# An antibody Fv against a PilZ domain-containing protein

## The starting interface

The starting design is an antibody Fv whose complementarity-determining regions (CDRs) lie across the strands of a PilZ domain-containing protein from Pseudomonadota. All structures and binding outcomes here are computed predictions, not measurements.

Target: MSTPYPNLKPVLVELRLDEVDSRGGAVAEMIASTARPMALSISPELMWYGFVLNDRGITRITPGTRAHCTISFINHDGAKEVFPCGRVAAFGDGSSTKGLIRIIRFD

Starting design: VH: EVQLVQSGAEVKKPGSSVKVSCKASGGTFSKSPISWVRQAPGQGLEWMGVIDLIFRVLNYAQKFQGRVTITADESTSTAYMELSSLRSEDTAVYYCARGLGNTPDPFYWGQGTLVTVSS VL: NFMLTQPHSVSESPGKTVTISCTRSSGSIRNSLVQWYQQRPGSAPTTVIYEDSKRASGVPDRFSGSIDSSSNSASLTISGLKTEDEADYYCQSFDYNNYATVFGGGTKLTVL

Computed backbone of the complex, before any changes:
């Protein structure tokens, strides 16, 4: 069966969604159809890489939980250069962070 | 280069406990999950548990739940596995293993620690 | 919550090619990465293949790994067999649902 974004390349990840963001605010539930999170790279330079949840089995992620799922970066090739397999990076909304992403498999 | 150096062999009596240490050098200790795996004589690899300080997971194989304790000390880059209520069937070589990068999959292996349980 | 099944033993002559299979019992083989370890008697395991198909540093290119979604399995292929390849080989994947390392039962490779 197809994924929500069948034209985007899949990336297998583990996400940890925290209950409290980097500014002390409560983290909202992530809704797969509307969430537009960004993973933070600190090397070679500080840059945020936008991604979407792209997994048939995921409709939402609850604060304080982990998800093993498929995502897709909007800029796949750029993200692949800075997020090697095993990389753990913060993710958030482009100004604050609300969790961690671990890259498992880049396709 | 990442190295995992384990504490030396131990001979234990049934009913006692053993605590095996695993000191990491090279790379960053707190970034990779540490797994503990044992191998009884002539047998395959048996996973015991994992500690992942970044994703905040501590998990044990059901077989060892209640008898095993895995801890880590970031200041000394050392992980520990303690197995209590030892039986003769716990005689095995005990390995620690660390993933490449921050994956939970074993990549770097300790040299192994023989624990012999005999009366 | 899945198992990895390997043949108990395989054998082949020097210079030939052998393939060791690793079949996942439930969920897709692609839901995690596959590793392969070599273990000689009396020694710790060493990593030969990681991330499905990548060779660890120092591993000869005659070792290769692959996965196959249609059979839900992974394979370790060793071409140009040498007597020093005689060892036990284990496949491994991580179960992210149970947060557990799953090993295959191991395969004894004999080079005749």
């Amino acid at each position: 069966m197809s994924t929500p974004y069948p034209n985007l390349k899949p990336v297998l990840v583990e996400l940890r969604l925290d209950e409290v963001d980097s500014r002390g605010g409560a983290v909202a539930e992530m809704i797969a159809s509307t969430a537009r999170p960004m993973a933070l790279s600190i090397s070679p330079e500080l840059m945020w890489y936008g991604f979407v949840l792209n997994d048939r089995g995921i409709t939402r992620i609850t604060p304080g939980t982990r998800a093993h799922c498929t995502i897709s970066f909007i800029n796949h090739d750029g993200a692949k250069e800075v997020f090697p397999c095993g990389r753990v990076a913060a993710f958030g909304d482009g100004s604050s962070t609300k969790g961690l992403i671990r890259i498992i498999r880049f396709d | 280069e990442v190295q995992l150096v384990q504490s030396g062999a131990e001979v234990k009596k049934p009913g006692s406990s053993v605590k095996v240490s695993c000191k990491a050098s090279g790379g960053t200790f707190s970034k990779s999950p540490i797994s503990w795996v044992r191998q009884a004589p002539g047998q395959g690899l048996e996973w015991m548990g994992v500690i992942d300080l970044i994703f905040r997971v501590l998990n044990y194989a059901q077989k060892f739940q209640g008898r095993v304790t895995i801890t880590a000390d970031e200041s000394t880059s050392t992980a520990y596995m303690e197995l209590s209520s030892l039986r003769s069937e716990d005689t095995a070589v005990y390995y620690c293993a660390r993933g490449l990068g921050n994956t939970p999959d074993p990549f770097y292996w300790g040299q192994g620690t023989l624990v012999t349980v005999s009366s | 919550n899945f198992m990895l099944t390997q043949p108990h033993s395989v054998s082949e002559s020097p210079g030939k090619t052998v393939t060791i299979s690793c079949t996942r019992s439930s969920g897709s083989i692609r839901n995690s990465l596959v590793q392969w370890y070599q273990q000689r008697p009396g020694s710790a395991p060493t990593t030969v293949i990681y991330e499905d198909s990548k060779r660890a540093s120092g591993v000869p290119d005659r070792f290769s790994g692959s996965i196959d979604s249609s059979s839900n399995s992974a394979s370790l292929t060793i071409s140009g067999l040498k007597t020093e390849d005689e060892a036990d080989y284990y496949c491994q994947s991580f179960d992210y649902n149970n947060y557990a390392t799953v090993f295959g039962g191991g395969t004894k490779l004999t080079v005749l």

Residues are numbered sequentially along each chain, not by an antibody scheme. The target surface is rich in arginine. Heavy-chain Asp52 forms a salt bridge with target Arg102, and heavy-chain Phe55 lies among target Glu14, Arg16, Arg66, Val88, Leu100 and Arg102. In the light chain, CDR-L1 and CDR-L2 gather around target Arg105, while the CDR-L3 tyrosines meet target Glu14.

Each mutant is compared with the reference, the best design so far, which is initially the starting design.

## CDR-L3 and CDR-H3

Light-chain Tyr99Arg replaces a tyrosine that rests against target Glu14 and hydrogen-bonds to both Glu14 and Arg102. The mutant ranks far worse. It has no reliably modelled pose, so its contacts are unknown, but losing those hydrogen bonds and bringing a positive charge near target Arg102 are plausible costs.

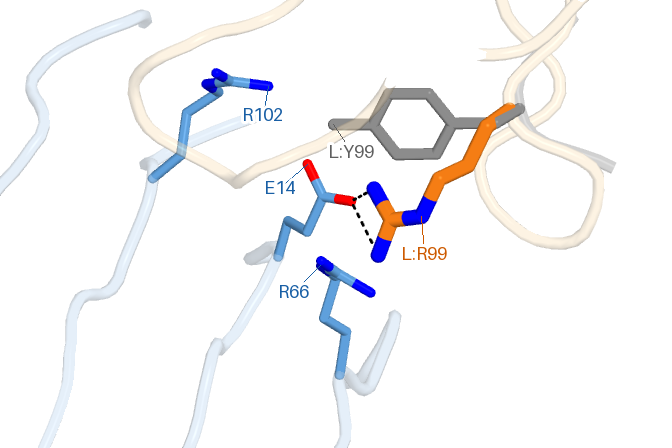
Light-chain Tyr99Arg, with the old side chain gray, the new one orange, and target Glu14, Arg66 and Arg102 blue. Throughout, dashed lines are the polar contacts of just the one model drawn; the text goes by what most predictions agree on, which may be fewer bonds.

Heavy-chain Asn102Glu alters a residue that touches target Val88 and shares a backbone hydrogen bond with target Arg102. The mutation is predicted to boost binding and enters the reference. Glutamate keeps both contacts and adds a hydrogen bond to the Val88 backbone, which may settle the loop. Heavy-chain Thr103 and Pro104 now meet target Gly86 and Arg102, respectively, and light-chain Leu33 reaches target Cys85.

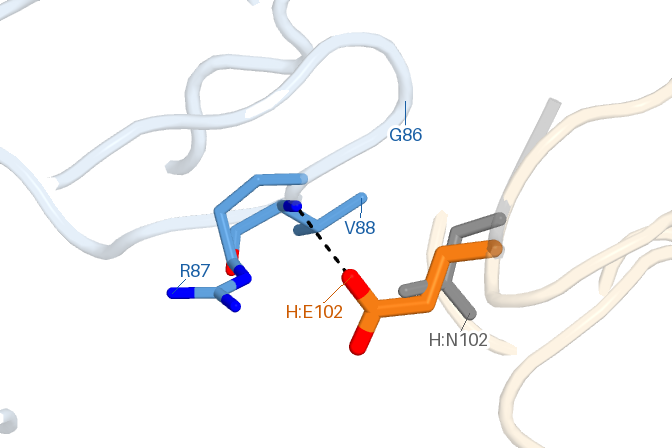
Heavy-chain Asn102Glu beside target Gly86, Arg87 and Val88.

Light-chain Asn97Asp puts a charge on a residue that only grazes target His68. The ranking is essentially unchanged, and the reference keeps asparagine. Aspartate makes the same marginal contact, probably too slight to matter.

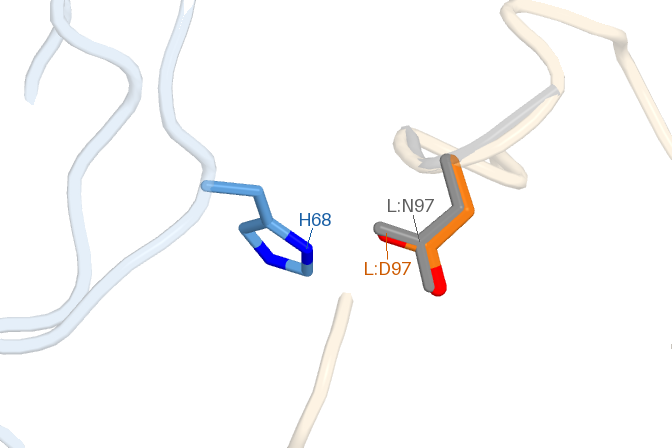
Light-chain Asn97Asp near target His68.

## Light-chain contacts with target Arg105 and His68

Light-chain Asp52Trp replaces a salt-bridge partner of target Arg105. This mutant comes out far behind in the prediction. Tryptophan lies against the arginine but cannot balance its charge, which likely explains much of the cost. Light-chain Ser32 also loses its backbone hydrogen bond to Arg105, and heavy-chain Thr103 leaves target Gly86.

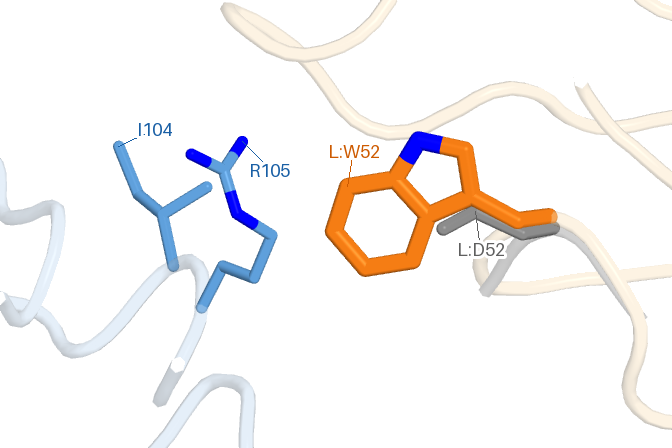
Light-chain Asp52Trp with target Ile104 and Arg105.

Light-chain Tyr96Leu substitutes a branched aliphatic group for a ring that contacts target Glu14, His68 and Ile104. The result is a far poorer predicted binder. Its placement is too uncertain to assign contacts, though leucine may lack the flat shape and polar edge that suit this partly polar patch.

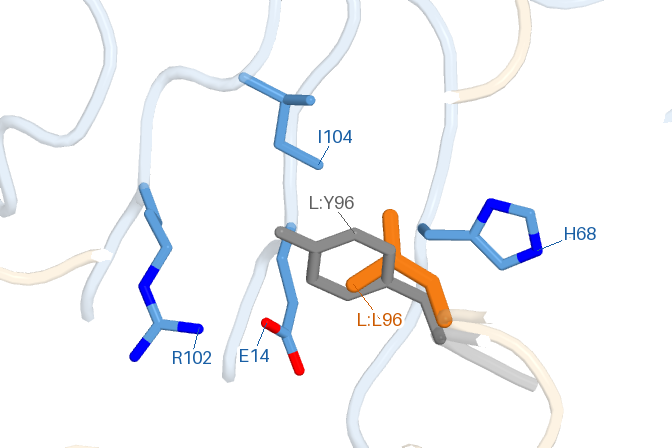
Light-chain Tyr96Leu with target Glu14, His68, Arg102 and Ile104.

## The third CDRs around target Val88, Arg102 and Glu14

Heavy-chain Glu102Trp removes the glutamate that touches target Val88 and bonds to its backbone. The mutation is predicted to diminish binding, so glutamate stays. Tryptophan spreads over target Gly86, Arg87 and Val88 and retains the backbone bond to target Arg102, but forfeits the bond to Val88. Heavy-chain Phe55 loses target Val88 and Leu100, and heavy-chain Thr103 loses Gly86. The bulky ring appears to gain contact at its neighbours' expense.

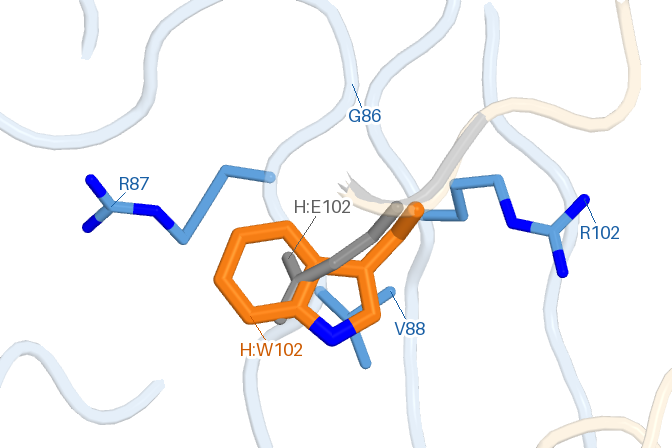
Heavy-chain Glu102Trp with target Gly86, Arg87, Val88 and Arg102.

Heavy-chain Pro104Gly removes a ring that leans on target Arg102. The mutant ranks worse. Glycine makes no lasting target contact and may loosen the loop. Although heavy-chain Glu102 gains a salt bridge with target Arg87, light-chain Leu33 and Glu51 part from target Cys85, and light-chain Tyr99 loses its hydrogen bond to target Arg102.

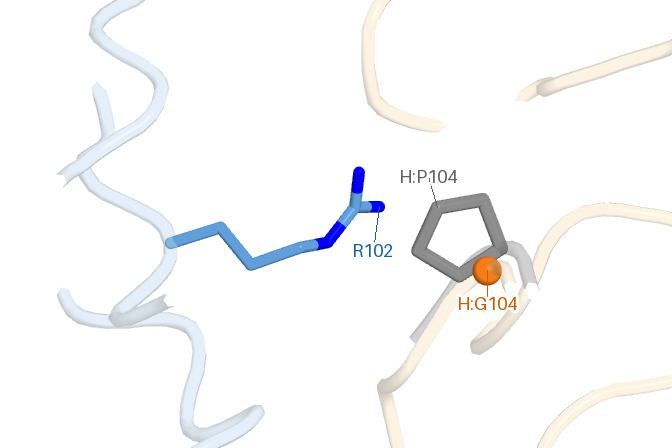
Heavy-chain Pro104Gly near target Arg102.

Light-chain Tyr96His changes the ring facing target Glu14, His68 and Ile104. It comes out about level, and the reference retains tyrosine. Histidine preserves that packing and adds a hydrogen bond to Glu14 and a backbone bond to target Arg66. Elsewhere, heavy-chain Ile54 trades its backbone bond to target Arg16 for contact with Val88, heavy-chain Val57 leaves Arg66, and light-chain Tyr99 loses its bond to Glu14. Gains and losses may cancel. Set beside leucine, histidine suggests that a polar aromatic ring is what matters here.

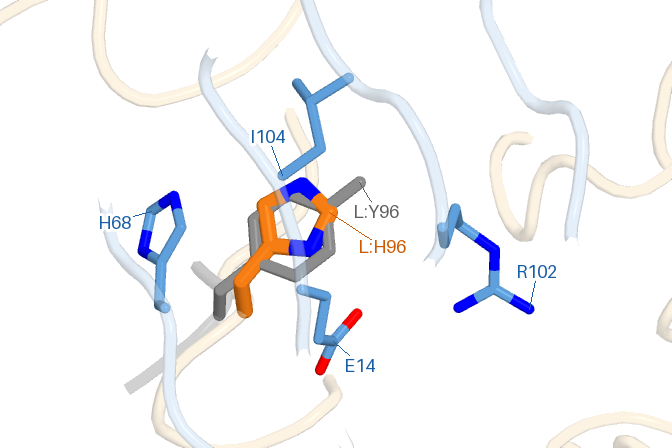
Light-chain Tyr96His with target Glu14, His68, Arg102 and Ile104.

Heavy-chain Pro104Val again replaces the proline against target Arg102. The mutant comes out ahead in the prediction and becomes the reference. Valine maintains that contact, while light-chain Leu33 loses target Cys85, so the contacts alone do not explain the gain. Perhaps valine supplies the nonpolar surface glycine lacks without proline's backbone constraint.

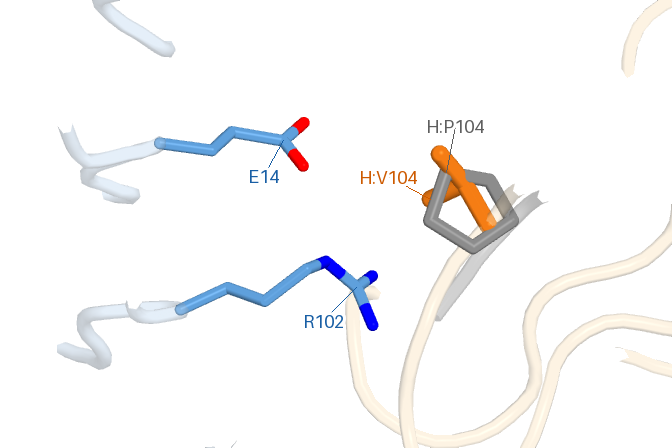
Heavy-chain Pro104Val with target Glu14 and Arg102.

## CDR-L1 and CDR-H2

Light-chain Ser32Tyr enlarges a residue that shares a backbone hydrogen bond with target Arg105. Predicted binding is greatly diminished. Tyrosine contacts target His68 instead, and light-chain Arg30 loses both its proximity to the like-charged Arg105 and its salt bridge with target Asp107. The ring probably displaces the loop, so side-chain size can matter even for a backbone contact.

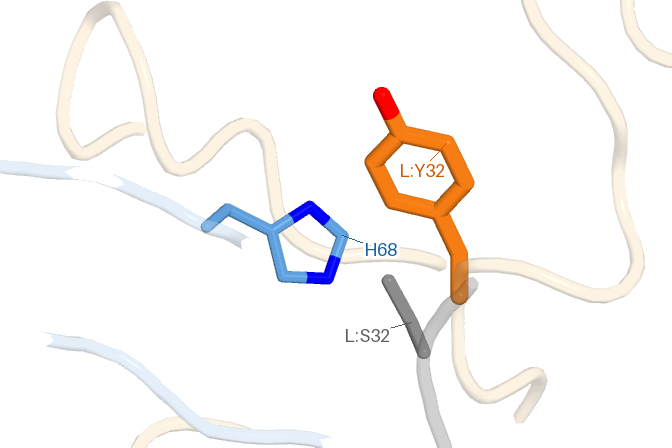
Light-chain Ser32Tyr beside target His68.

Heavy-chain Phe55Leu changes a residue that, in the current reference, nestles among target Glu14, Arg16, Val88, Leu100, Ile101 and Arg102. The mutant ranks far worse. Leucine makes a backbone hydrogen bond to Arg16 but packs only against Glu14 and Leu100. Target Arg102 also loses its contact with heavy-chain Val104 and its hydrogen bond with light-chain Tyr99. Hydrophobicity alone seems insufficient without the breadth of the ring.

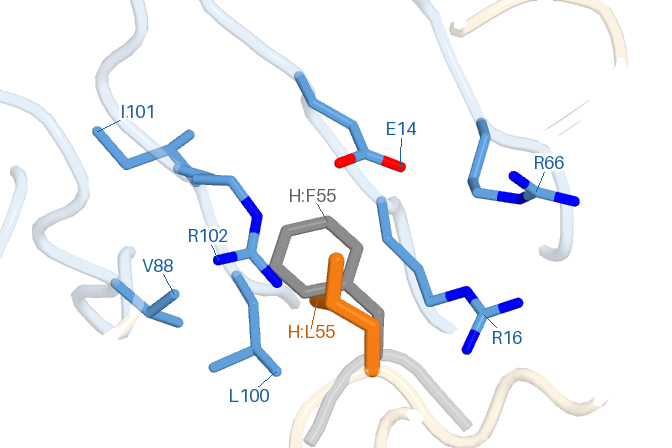
Heavy-chain Phe55Leu among target Glu14, Arg16, Arg66, Val88, Leu100, Ile101 and Arg102.

Heavy-chain Arg56Glu reverses a positive charge lying against target Arg16. The prediction hardly moves, and arginine is retained. Glutamate turns the like-charge pairing into a salt bridge, but the cost of taking charged groups out of water may offset that attraction.

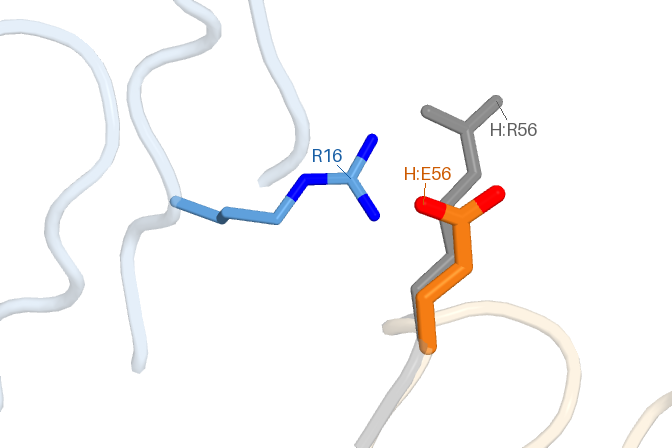
Heavy-chain Arg56Glu beside target Arg16.

## Around target Arg102 and His68

Light-chain Tyr99Asp replaces the tyrosine hydrogen-bonded to target Glu14 and Arg102. This is a poorer predicted binder. Aspartate forms a salt bridge with target Arg66 but loses the tyrosine's contacts and sits near the negative Glu14, while heavy-chain Val104 loses Arg102. Since both charges fare badly here, the tyrosine's combination of packing and hydrogen bonding probably matters most.

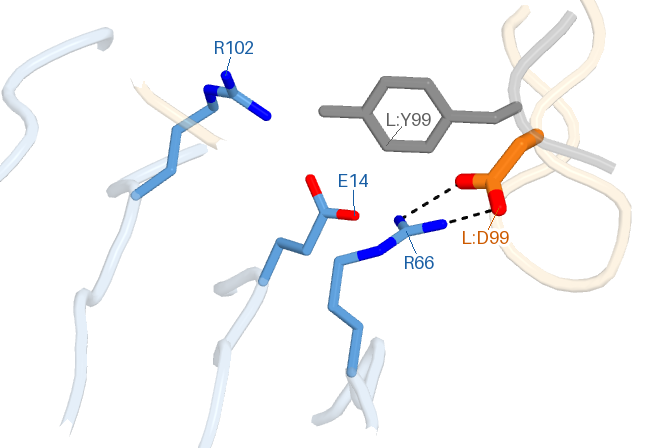
Light-chain Tyr99Asp with target Glu14, Arg66 and Arg102.

Heavy-chain Pro33Val changes a CDR-H1 residue that just brushes target Arg102. The mutant ranks far better and becomes the reference. Valine also scarcely reaches the target. The backbone hydrogen bond to target Arg16 passes from heavy-chain Ile54 to Phe55, and the charge of heavy-chain Arg56 no longer sits close to Arg16. An indirect adjustment of CDR-H2 is plausible, although these contacts do not account for so large a gain.

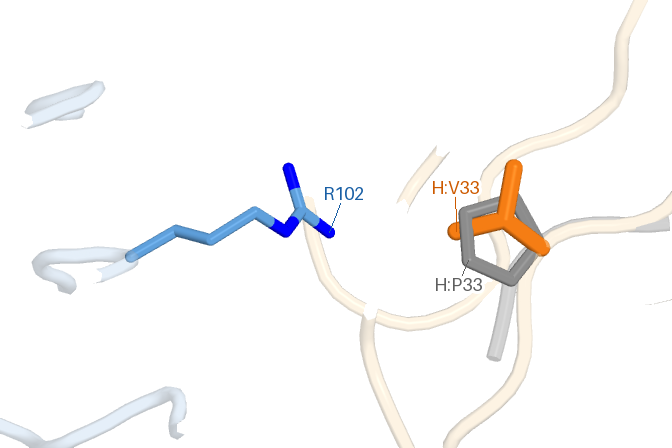
Heavy-chain Pro33Val near target Arg102.

Light-chain Asn31Asp alters a residue with a backbone hydrogen bond to target His68. The mutant ranks about the same and is not carried forward. The bond persists, probably because aspartate is so close to asparagine in shape.

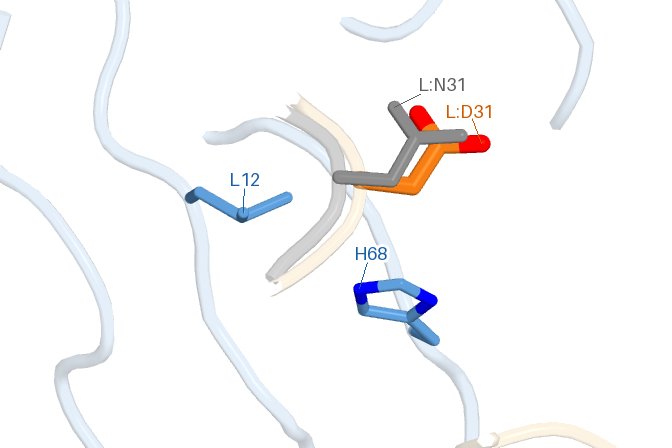
Light-chain Asn31Asp with target Leu12 and His68.

## The whole interface

The best design of the series carries heavy-chain Pro33Val, Asn102Glu and Pro104Val, with the light chain unchanged. It ranks far better than the start, and its interface is modelled with confidence.

Final design: VH: EVQLVQSGAEVKKPGSSVKVSCKASGGTFSKSVISWVRQAPGQGLEWMGVIDLIFRVLNYAQKFQGRVTITADESTSTAYMELSSLRSEDTAVYYCARGLGETVDPFYWGQGTLVTVSS VL: NFMLTQPHSVSESPGKTVTISCTRSSGSIRNSLVQWYQQRPGSAPTTVIYEDSKRASGVPDRFSGSIDSSSNSASLTISGLKTEDEADYYCQSFDYNNYATVFGGGTKLTVL

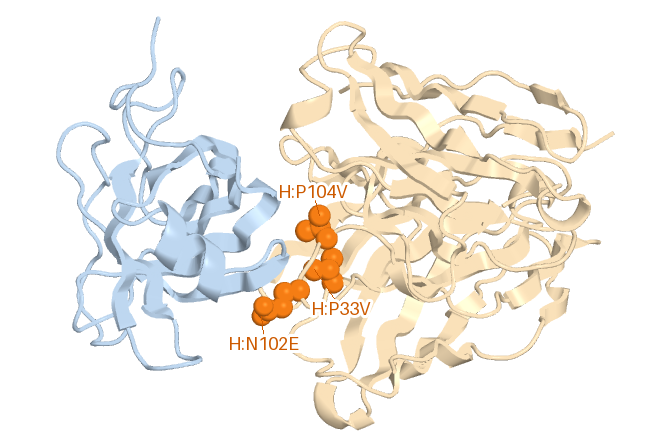
The final complex, with the target pale blue, the binder pale orange and the side chains that differ from the start as orange spheres.

In the heavy chain, the predictions favor a broad aromatic ring at 55, glutamate at 102 to reach the target Val88 backbone, and valine at both 33 and 104. Heavy-chain Asp52 pairs with target Arg102, though no mutant tests it. In the light chain, they favor a small residue at 32, an acid at 52 facing target Arg105, a polar aromatic ring at 96, and tyrosine at 99 linking target Glu14 and Arg102.

The changes to avoid are bulky rings at light-chain 32 and 52 or heavy-chain 102, leucine at heavy-chain 55 or light-chain 96, glycine at heavy-chain 104, and either charge at light-chain 99. Despite the target's many arginines, added negative charge does not reliably improve predicted binding. The predictions favor side chains that fit their own sites while preserving the aromatic packing and backbone hydrogen bonds around them.